# Fitting a helical minibinder to a mycobacterial NTF2 family protein

A site that mixes nonpolar side chains with charged ones poses a double problem: a binder must cover the oily surface without stripping polar groups of water and leaving them unpaired. The target here, a nuclear transport factor 2 (NTF2) family protein from an unclassified Mycobacterium, builds such a site from strands, helices and loops. All structures and binding outcomes below are computed predictions, and none comes from an assay.

Target sequence: MSAEEIVRAATTGHGSGPYREAIKMGNSPESTVRNFLASFTSRNVDDLVAYFSDDAVFIDGPRGVHRGRDAIRSEFDAELSMGFESIEIDVNSLVADGGTVMMEGVENYIIGGKPFFMETIGAFDINADGLITRWRYSYDLHQIMNQIEAAGLNVPT

Starting binder, 70 residues: FMLILFLLLVLALASDGDDEEDEEKAKMFMEYQKNPDISPEEKKKFRRAIKKMVKKVVERMKKHDEKKKK

Predicted structure:
């Protein structure tokens, strides 16, 4: 096997030999995503942003796209400054195929001593350096709206 | 992701027939969603408004719980 074939196998994220050895030498895409999601409990913007590449893209459902590490930092800073009491993300299922990671989970929040949750499906692209280049997730707005209404507020329709 | 929850809470508070100040804050939040590239000073003002709205939401939810116990 030529050196070019070895490099190509390692960069495609498939094959048993070179890819498995790369995982052995560093964090796998799966563990990178699990660690990233777990780090939300710290609510530390610098720790979260460190997981992203310079040109990363964060897609927040239908709300919009944040391009580049600076835009992603600005979004996380705004979200984490809102004074929520806790944020925890539970991963129910996760499947990785090379640098692509798909997950199903639940975001759990505490606001004023009251719990709220949002079920999500997320997709991540992880590059060869172990950084997130793309994060896209989806959620059902009615699930959150129903919880807000149960808490005594009327969500406009 | 947390921002969508807060947006829905702010809109719910504004739509409950609250005062004009709550409606103004909801509009400010919606403008931030359209153009998140704002100055540090505007970010600080926005964060203060968010914190006030969260406090109002918490107070409304507590009053709702108290009424249910009666």
């Amino acid at each position: 096997m030529s050196a070019e074939e070895i490099v190509r196998a390692a960069t495609t994220g498939h094959g048993s030999g070179p890819y498995r050895e790369a995982i052995k030498m560093g964090n796998s895409p799966e563990s990178t995503v699990r660690n990233f999601l777990a780090s939300f409990t710290s609510r530390n913007v610098d720790d979260l942003v460190a997981y992203f590449s310079d040109d990363a893209v964060f897609i927040d459902g239908p709300r919009g796209v944040h391009r580049g590490r600076d835009a992603i930092r600005s979004e996380f800073d705004a979200e984490l400054s809102m004074g929520f009491e806790s944020i925890e993300i539970d991963v129910n299922s996760l499947v990785a195929d090379g640098g692509t990671v798909m997950m199903e989970g639940v975001e759990n929040y505490i606001i004023g001593g009251k719990p709220f949750f949002m079920e999500t499906i997320g997709a991540f692209d992880i590059n060869a350096d172990g950084l997130i280049t793309r994060w896209r997730y989806s959620y059902d707005l009615h699930q959150i709206m129903n919880q807000i209404e149960a808490a005594g507020l009327n969500v406009p329709t | 992701f947390m921002l969508i929850l807060f947006l829905l809470l702010v809109l719910a508070l504004a739509s409950d027939g609250d005062d004009e100040e709550d409606e103004e804050k909801a509009k400010m939040f919606m403008e931030y969603q359209k153009n998140p590239d704002i100055s540090p000073e505007e970010k600080k003002k926005f964060r203060r408004a968010i914190k006030k709205m969260v406090k109002k939401v918490v107070e409304r939810m507590k009053k709702h719980d108290e009424k249910k116990k009666k």

The binder's first helix lies in the site, its third runs along the rim, and its second touches the edge. Each variant is made from, and compared with, the template, meaning the best design so far. Mutations are always in the binder.

## 1. Positions 32 and 60

Tryptophan in place of Tyr32 and lysine in place of Arg60 are predicted to be tolerated, and the template stays. Tyr32 rests on target Ala78, and Arg60 on target Leu153. Aromatic character and charge are conserved, but the variant's pose is too uncertain to show whether these contacts survive.

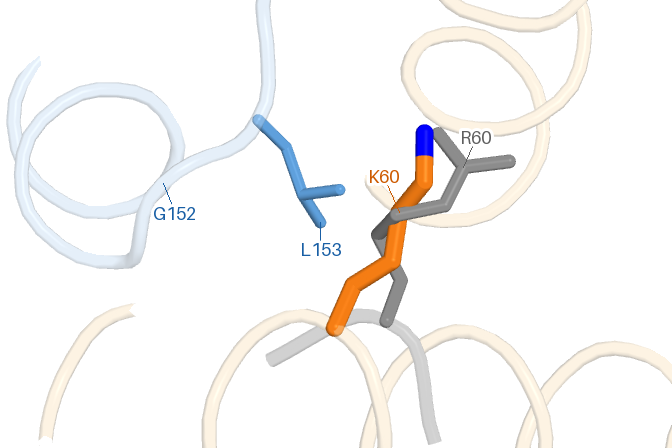
Lysine in place of Arg60 near target Gly152 and Leu153, with the old side chain gray, the new one orange and target residues blue. The close-ups each come from a single predicted structure, whose polar contacts are dashed; only those that persist from model to model count as bonds in the text.

## 2. Positions 1 and 3

With glycine in place of both Phe1 and Leu3, computed binding goes up. Phe1 lies against target Phe40, Glu107, Tyr109 and Tyr137, and Leu3 against target Arg63, Glu79 and Met82. The glycines instead rely on backbone hydrogen bonds, Gly1 to target Glu107, Tyr109 and Tyr137, and Gly3 to target Glu79.

Binder Met2 also gains contact with target Phe40 and a backbone hydrogen bond to target Tyr109. Removing bulk may let the main chain settle among these polar groups. This variant becomes the template.

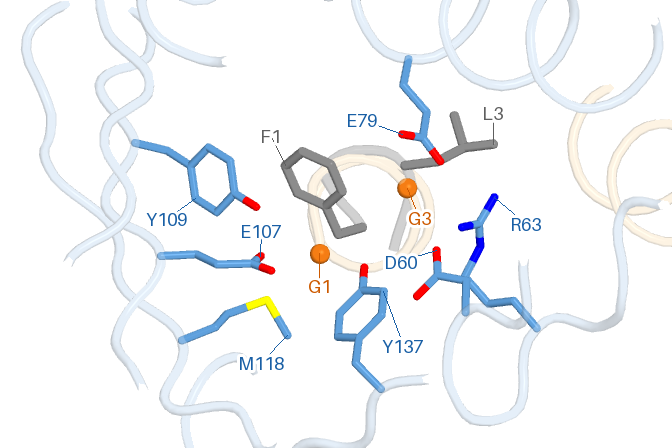
Glycine in place of Phe1 and Leu3, with target Glu79, Glu107, Tyr109 and Tyr137.

## 3. Positions 2 and 61

Alanine in place of Met2, with histidine in place of Met61, is predicted to be severely damaging, and neither is kept. Met2 fills a pocket lined by target Phe40, Leu80, Phe84, Ile87 and Tyr109, while Met61 meets target Lys114, Phe116 and Ala151. No reliable pose emerges. An underfilled pocket, a polar ring on nonpolar surface, or both could be responsible.

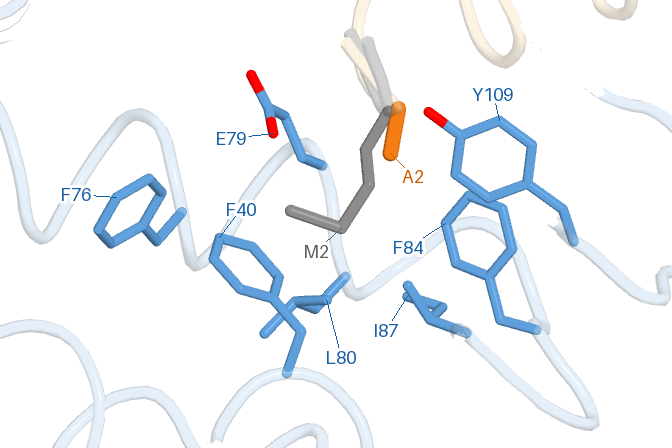
Alanine in place of Met2, among target Phe40, Leu80, Phe84, Ile87 and Tyr109.

## 4. Positions 32 and 33

Histidine in place of Tyr32 and methionine in place of Gln33 leave computed binding about level, so the template stands. Hydrogen bonds from Tyr32 to the target Ser74 backbone and from Gln33 to target Arg63 disappear, while Met33 takes over the tyrosine's contact with target Ala78. These edge bonds appear replaceable.

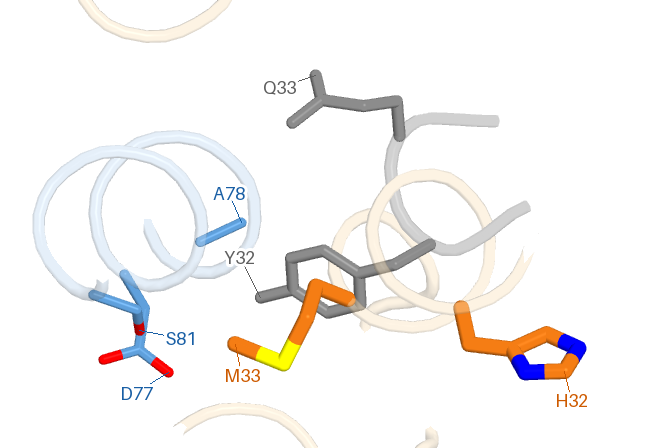
Histidine in place of Tyr32 and methionine in place of Gln33 near target Asp77, Ala78 and Ser81, with the old binder laid onto the new pose.

## 5. Positions 5 and 47

The variant with serine in place of Leu5 and valine in place of Arg47 is inferior by the score and is set aside. Leu5 nestles among target Tyr109, Ile111, Phe116, Ile144 and Ile148, and Arg47 forms a salt bridge with target Asp77. Serine seems too small and polar for the leucine's surroundings, although the pose is doubtful and valine may contribute.

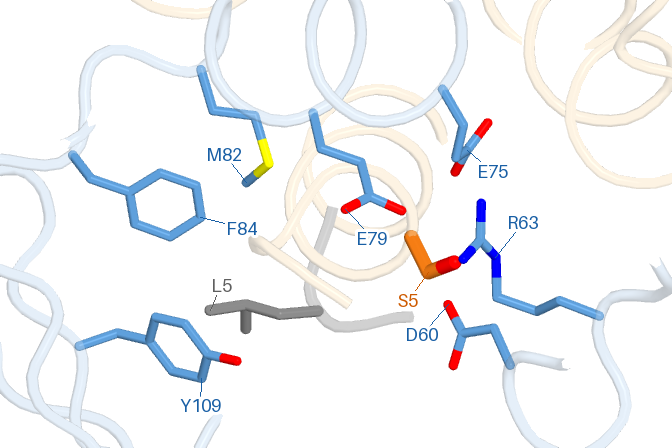
Serine in place of Leu5 near target Glu79, Met82, Phe84 and Tyr109, with the variant laid onto the template's pose.

## 6. Positions 51 and 57

Asparagine in place of Lys51 and threonine in place of Val57 are about neutral by the score and are not adopted. The original residues only graze target Ser81 and Leu153. Asn51 hydrogen-bonds to the Ser81 backbone and touches target Met82, while Thr57 leans on Leu153. Backbone hydrogen bonds lost at the binder's N-terminus may offset these gains.

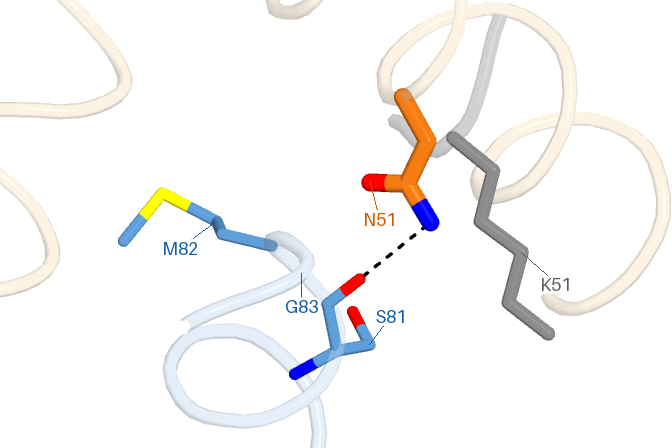
Asparagine in place of Lys51, beside target Ser81, Met82 and Gly83.

## 7. Positions 12 and 65

Glutamine in place of Ala12 and glutamate in place of Asp65 are predicted to destabilize the complex greatly, so the template is retained. Ala12 faces target Leu153 and Val155, and Asp65 pairs with target Lys114. Since glutamate preserves the charge, crowding by glutamine is a plausible cause, but there is no dependable pose to confirm it.

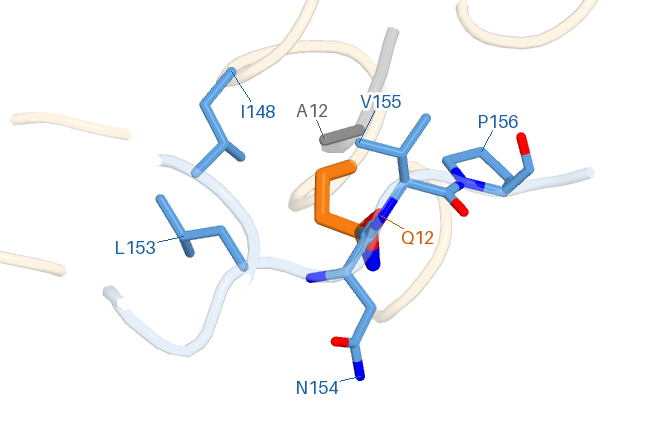
Glutamine in place of Ala12, with target Ile148, Leu153 and Val155.

## 8. Positions 5 and 8

With methionine in place of Leu5 and glutamine in place of Leu8, computed binding goes down, and both leucines stay. Together they cover Ile144, Met145 and Ile148 on a target helix. The variant cannot be placed with confidence, but a more flexible chain and a polar amide may suit this nonpolar face less well.

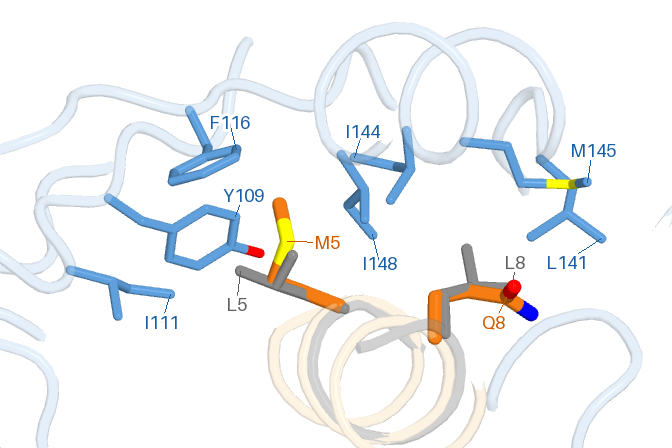
Methionine in place of Leu5 and glutamine in place of Leu8, with target Phe116, Ile144, Met145 and Ile148.

## 9. Positions 15 and 47

Arginine in place of Ser15 and lysine in place of Arg47 are predicted to be tolerated, without displacing the template. Position 15 stays against target Pro156 and moves its hydrogen bond along the target backbone from Asn154 to Val155. Lys47 preserves the salt bridge to target Asp77, so similar interactions replace the old ones.

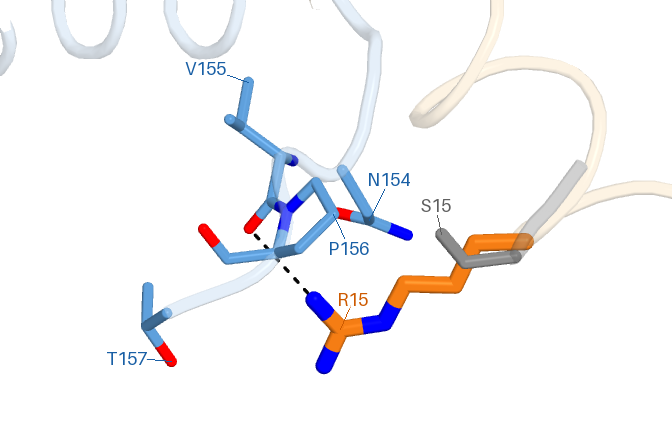
Arginine in place of Ser15, beside target Asn154, Val155 and Pro156.

## 10. Positions 69 and 70

Glycine in place of Lys69 and arginine in place of Lys70 make little difference to computed binding. The binder's tail has no lasting contact with the target in either form, and the template is unchanged.

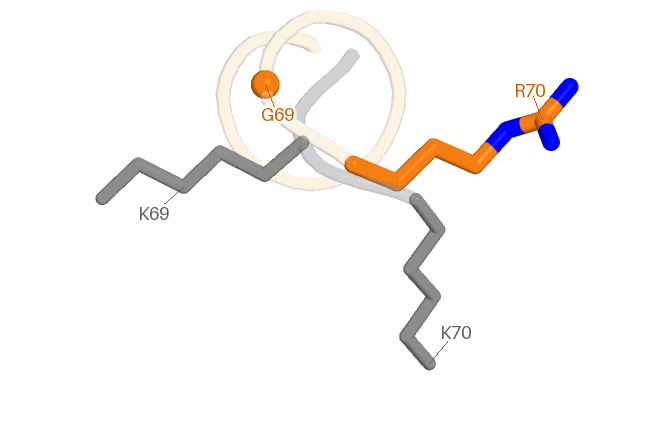
Glycine in place of Lys69 and arginine in place of Lys70, with no target residue near enough to draw.

## 11. Positions 3 and 6

Lysine in place of both Gly3 and Phe6 gives a variant that is far inferior by the score and is dropped. Gly3 bonds through its backbone to target Glu79, and Phe6 covers target Met82. The new pose is unresolved, but burying long, charged side chains may cost more than nearby acidic groups can repay.

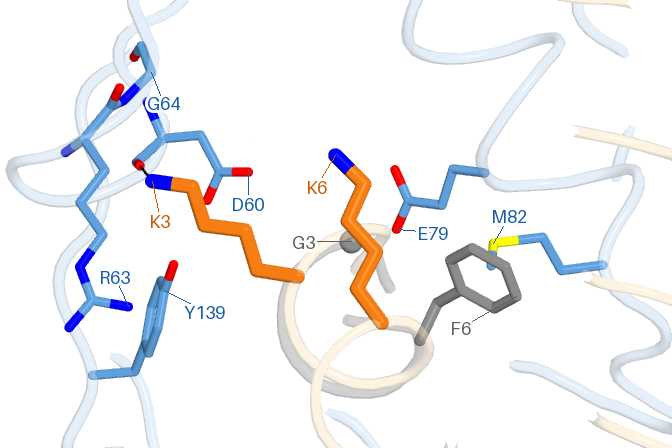
Lysine in place of Gly3 and Phe6, with target Asp60, Arg63, Glu79 and Met82.

## 12. Positions 15 and 61

Asparagine in place of Ser15 and phenylalanine in place of Met61 are predicted to stabilize the complex, and both enter the template. Asn15 remains against target Pro156 but lacks the serine's hydrogen bond. Phe61 keeps the methionine's contacts with target Lys114, Phe116 and Ala151 and also reaches Leu153. Nearby, binder His64 gains a hydrogen bond to the target Ala150 backbone. The broad ring may seat the third helix better, though its effect is not isolated.

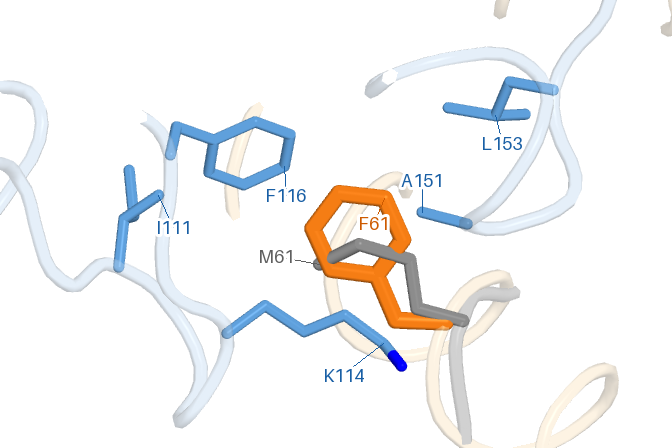
Phenylalanine in place of Met61, among target Lys114, Phe116, Ala151 and Leu153.

## 13. Positions 3 and 61

With alanine in place of Gly3 and tyrosine in place of Phe61, computed binding goes down sharply, and the template holds. No trustworthy pose is available. An added methyl might disturb the backbone's approach to target Glu79, although the starting design accommodates leucine there. Alternatively, the tyrosine hydroxyl may lack a partner near target Phe116 and Ala151.

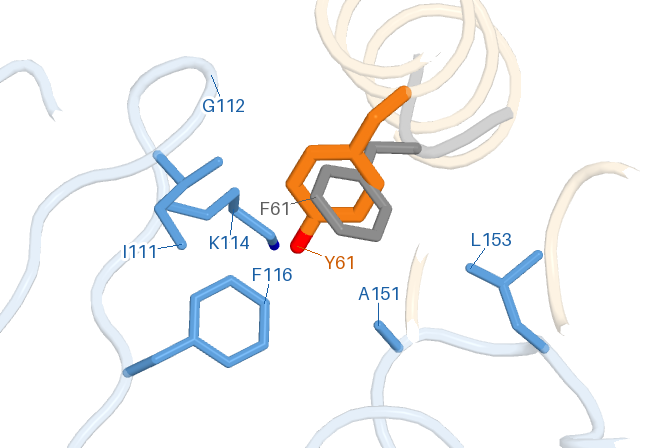
Tyrosine in place of Phe61, with target Lys114, Phe116, Ala151 and Leu153.

## 14. Positions 1 and 50

Tyrosine in place of Gly1 and tryptophan in place of Ile50 are predicted to be very damaging and are discarded. Tyr1 reaches target Phe40, Phe58, Phe76 and Trp135 and hydrogen-bonds to Glu79, but loses the glycine's backbone bond to target Tyr109. Where Ile50 spans target Ala78, Ser81 and Met82, Trp50 touches only Met82, and binder Arg47 and Val54 also lose packing. The third helix may be pushed outward, at a cost that the new aromatic contacts do not cover.

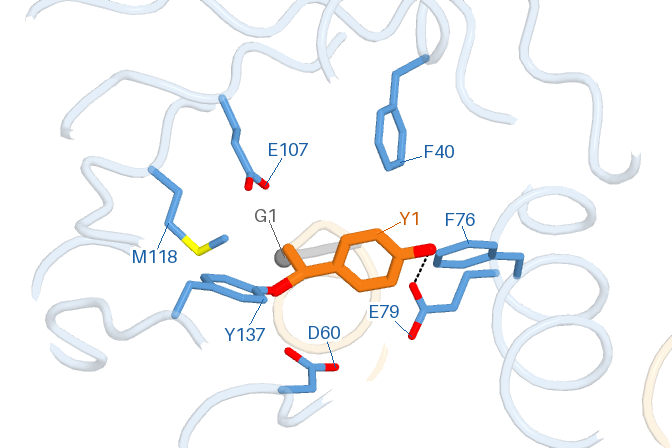
Tyrosine in place of Gly1, among target Phe40, Asp60, Phe76, Glu79 and Tyr137.

## 15. Positions 9 and 43

Proline in place of Leu9 and alanine in place of Lys43 come out about even by the score and are not carried forward. Position 9 loses its contact with target Ile148, and position 43 its hydrogen bond to target Ser74. The pose shifts, bringing binder Ile4 onto target Met82 and Tyr109. Proline usually disrupts helices, so this tolerance may depend on the altered seating.

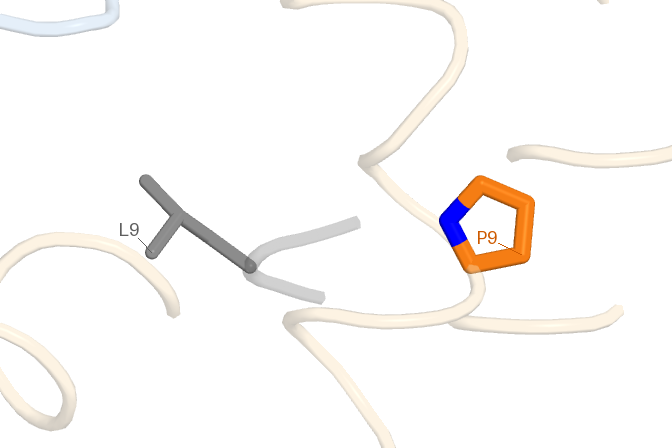
Proline in place of Leu9, with the old binder laid onto the new pose and no target residue close enough to draw.

## 16. Positions 47 and 64

Leucine in place of Arg47 and tyrosine in place of His64 are predicted to be highly advantageous, giving a new template. Leu47 trades the salt bridge with target Asp77 for nonpolar contact with target Ala78. Tyr64 stays over target Ala151 and Gly152 but lacks the histidine's bond to the Ala150 backbone.

Elsewhere, binder Phe6 and Leu9 gain contact with target Ile111, and binder Leu8 moves from target Met145 to Ile144, while Gly3 loses its hydrogen bond. Polar interactions at a rim compete with water, so better packing may outweigh them. Neither mutation can be credited alone.

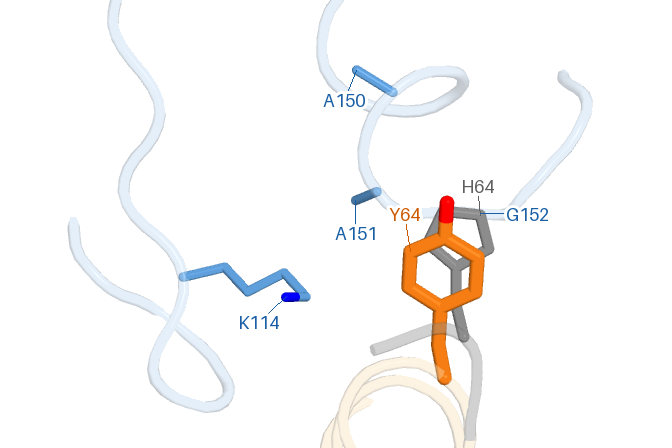
Tyrosine in place of His64, beside target Lys114, Ala150, Ala151 and Gly152.

## 17. Positions 47 and 61

Asparagine in place of Leu47 and tyrosine in place of Phe61 are predicted to destabilize the complex strongly, and neither is kept. Both add polarity where the template makes nonpolar contact, at target Ala78 and around target Phe116. The pose is uncertain. Tyrosine at 61 again accompanies a large loss, which makes its hydroxyl a suspect, though it is not tested alone.

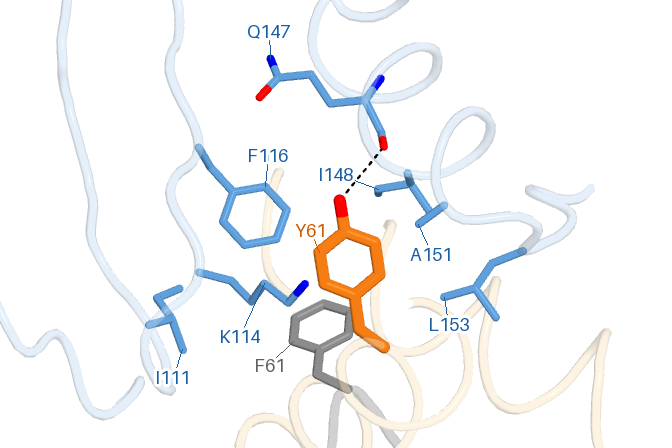
Tyrosine in place of Phe61, with target Ile111, Phe116, Ile148 and Ala151.

## 18. Positions 9 and 43

Valine in place of Leu9, with tyrosine in place of Lys43, is far inferior by the score, and the template remains. Val9 still touches target Ile148, but both it and binder Phe6 lose target Ile111. Tyr43 replaces the lysine's bond to target Ser74 with bonds to the Ser74 and Ala78 backbone. Lost packing may matter, yet proline at 9 is tolerated in an earlier template, so the contacts do not fully explain the drop.

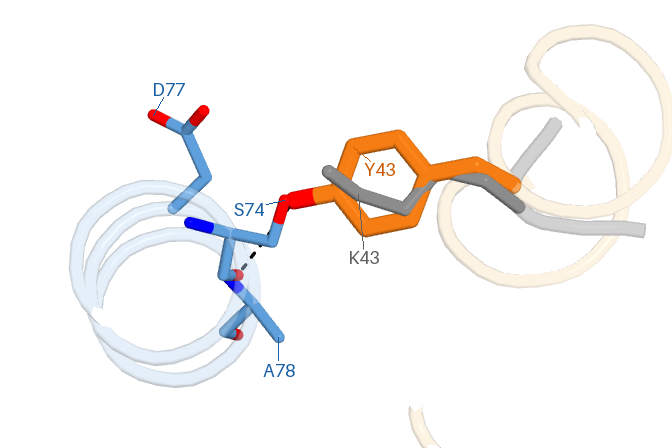
Tyrosine in place of Lys43, beside target Ser74, Asp77 and Ala78.

## What the target wants from a binder

The best design is variant 16, far superior by the score to the start and modelled with a confident interface. It carries the new residues Gly1, Gly3, Asn15, Leu47, Phe61 and Tyr64.

Final sequence: GMGILFLLLVLALANDGDDEEDEEKAKMFMEYQKNPDISPEEKKKFLRAIKKMVKKVVERFKKYDEKKKK

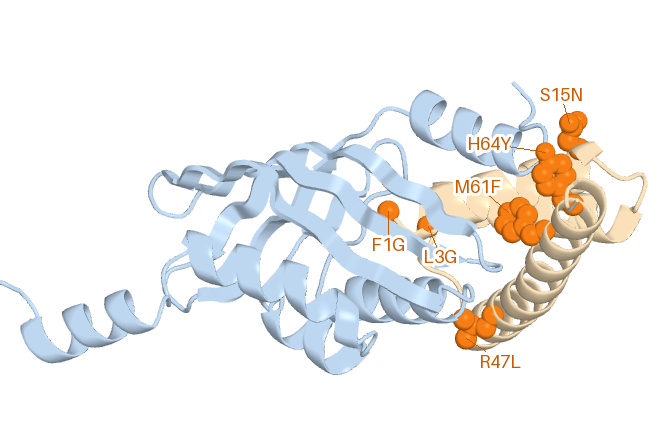
The whole final complex, with the target pale blue, the binder pale orange and side chains that differ from the start as orange spheres.

Because mutations come in pairs, preferences at single positions are inferences. The predictions favor a slim N-terminus, with glycine at binder positions 1 and 3, backbone hydrogen bonds to target Glu107, Tyr109 and Tyr137, and Met2 filling the pocket beside target Phe40. Along the first helix they favor retaining nonpolar Leu5, Phe6 and Leu8, and a small residue at 12.

On the third helix they favor leucine at 47 and isoleucine at 50 near target Ala78, phenylalanine at 61 against target Phe116, and tyrosine at 64 over target Ala151 and Gly152. Binder Asp65 keeps its salt bridge to target Lys114, while positions 32, 33, 51, 57 and the tail appear permissive.

The predictions disfavor shrinking Met2, putting polar groups on the first helix's nonpolar face or at 61, and adding bulk at 1, 12 or 50. They reward a close nonpolar fit more consistently than extra hydrogen bonds at the rim.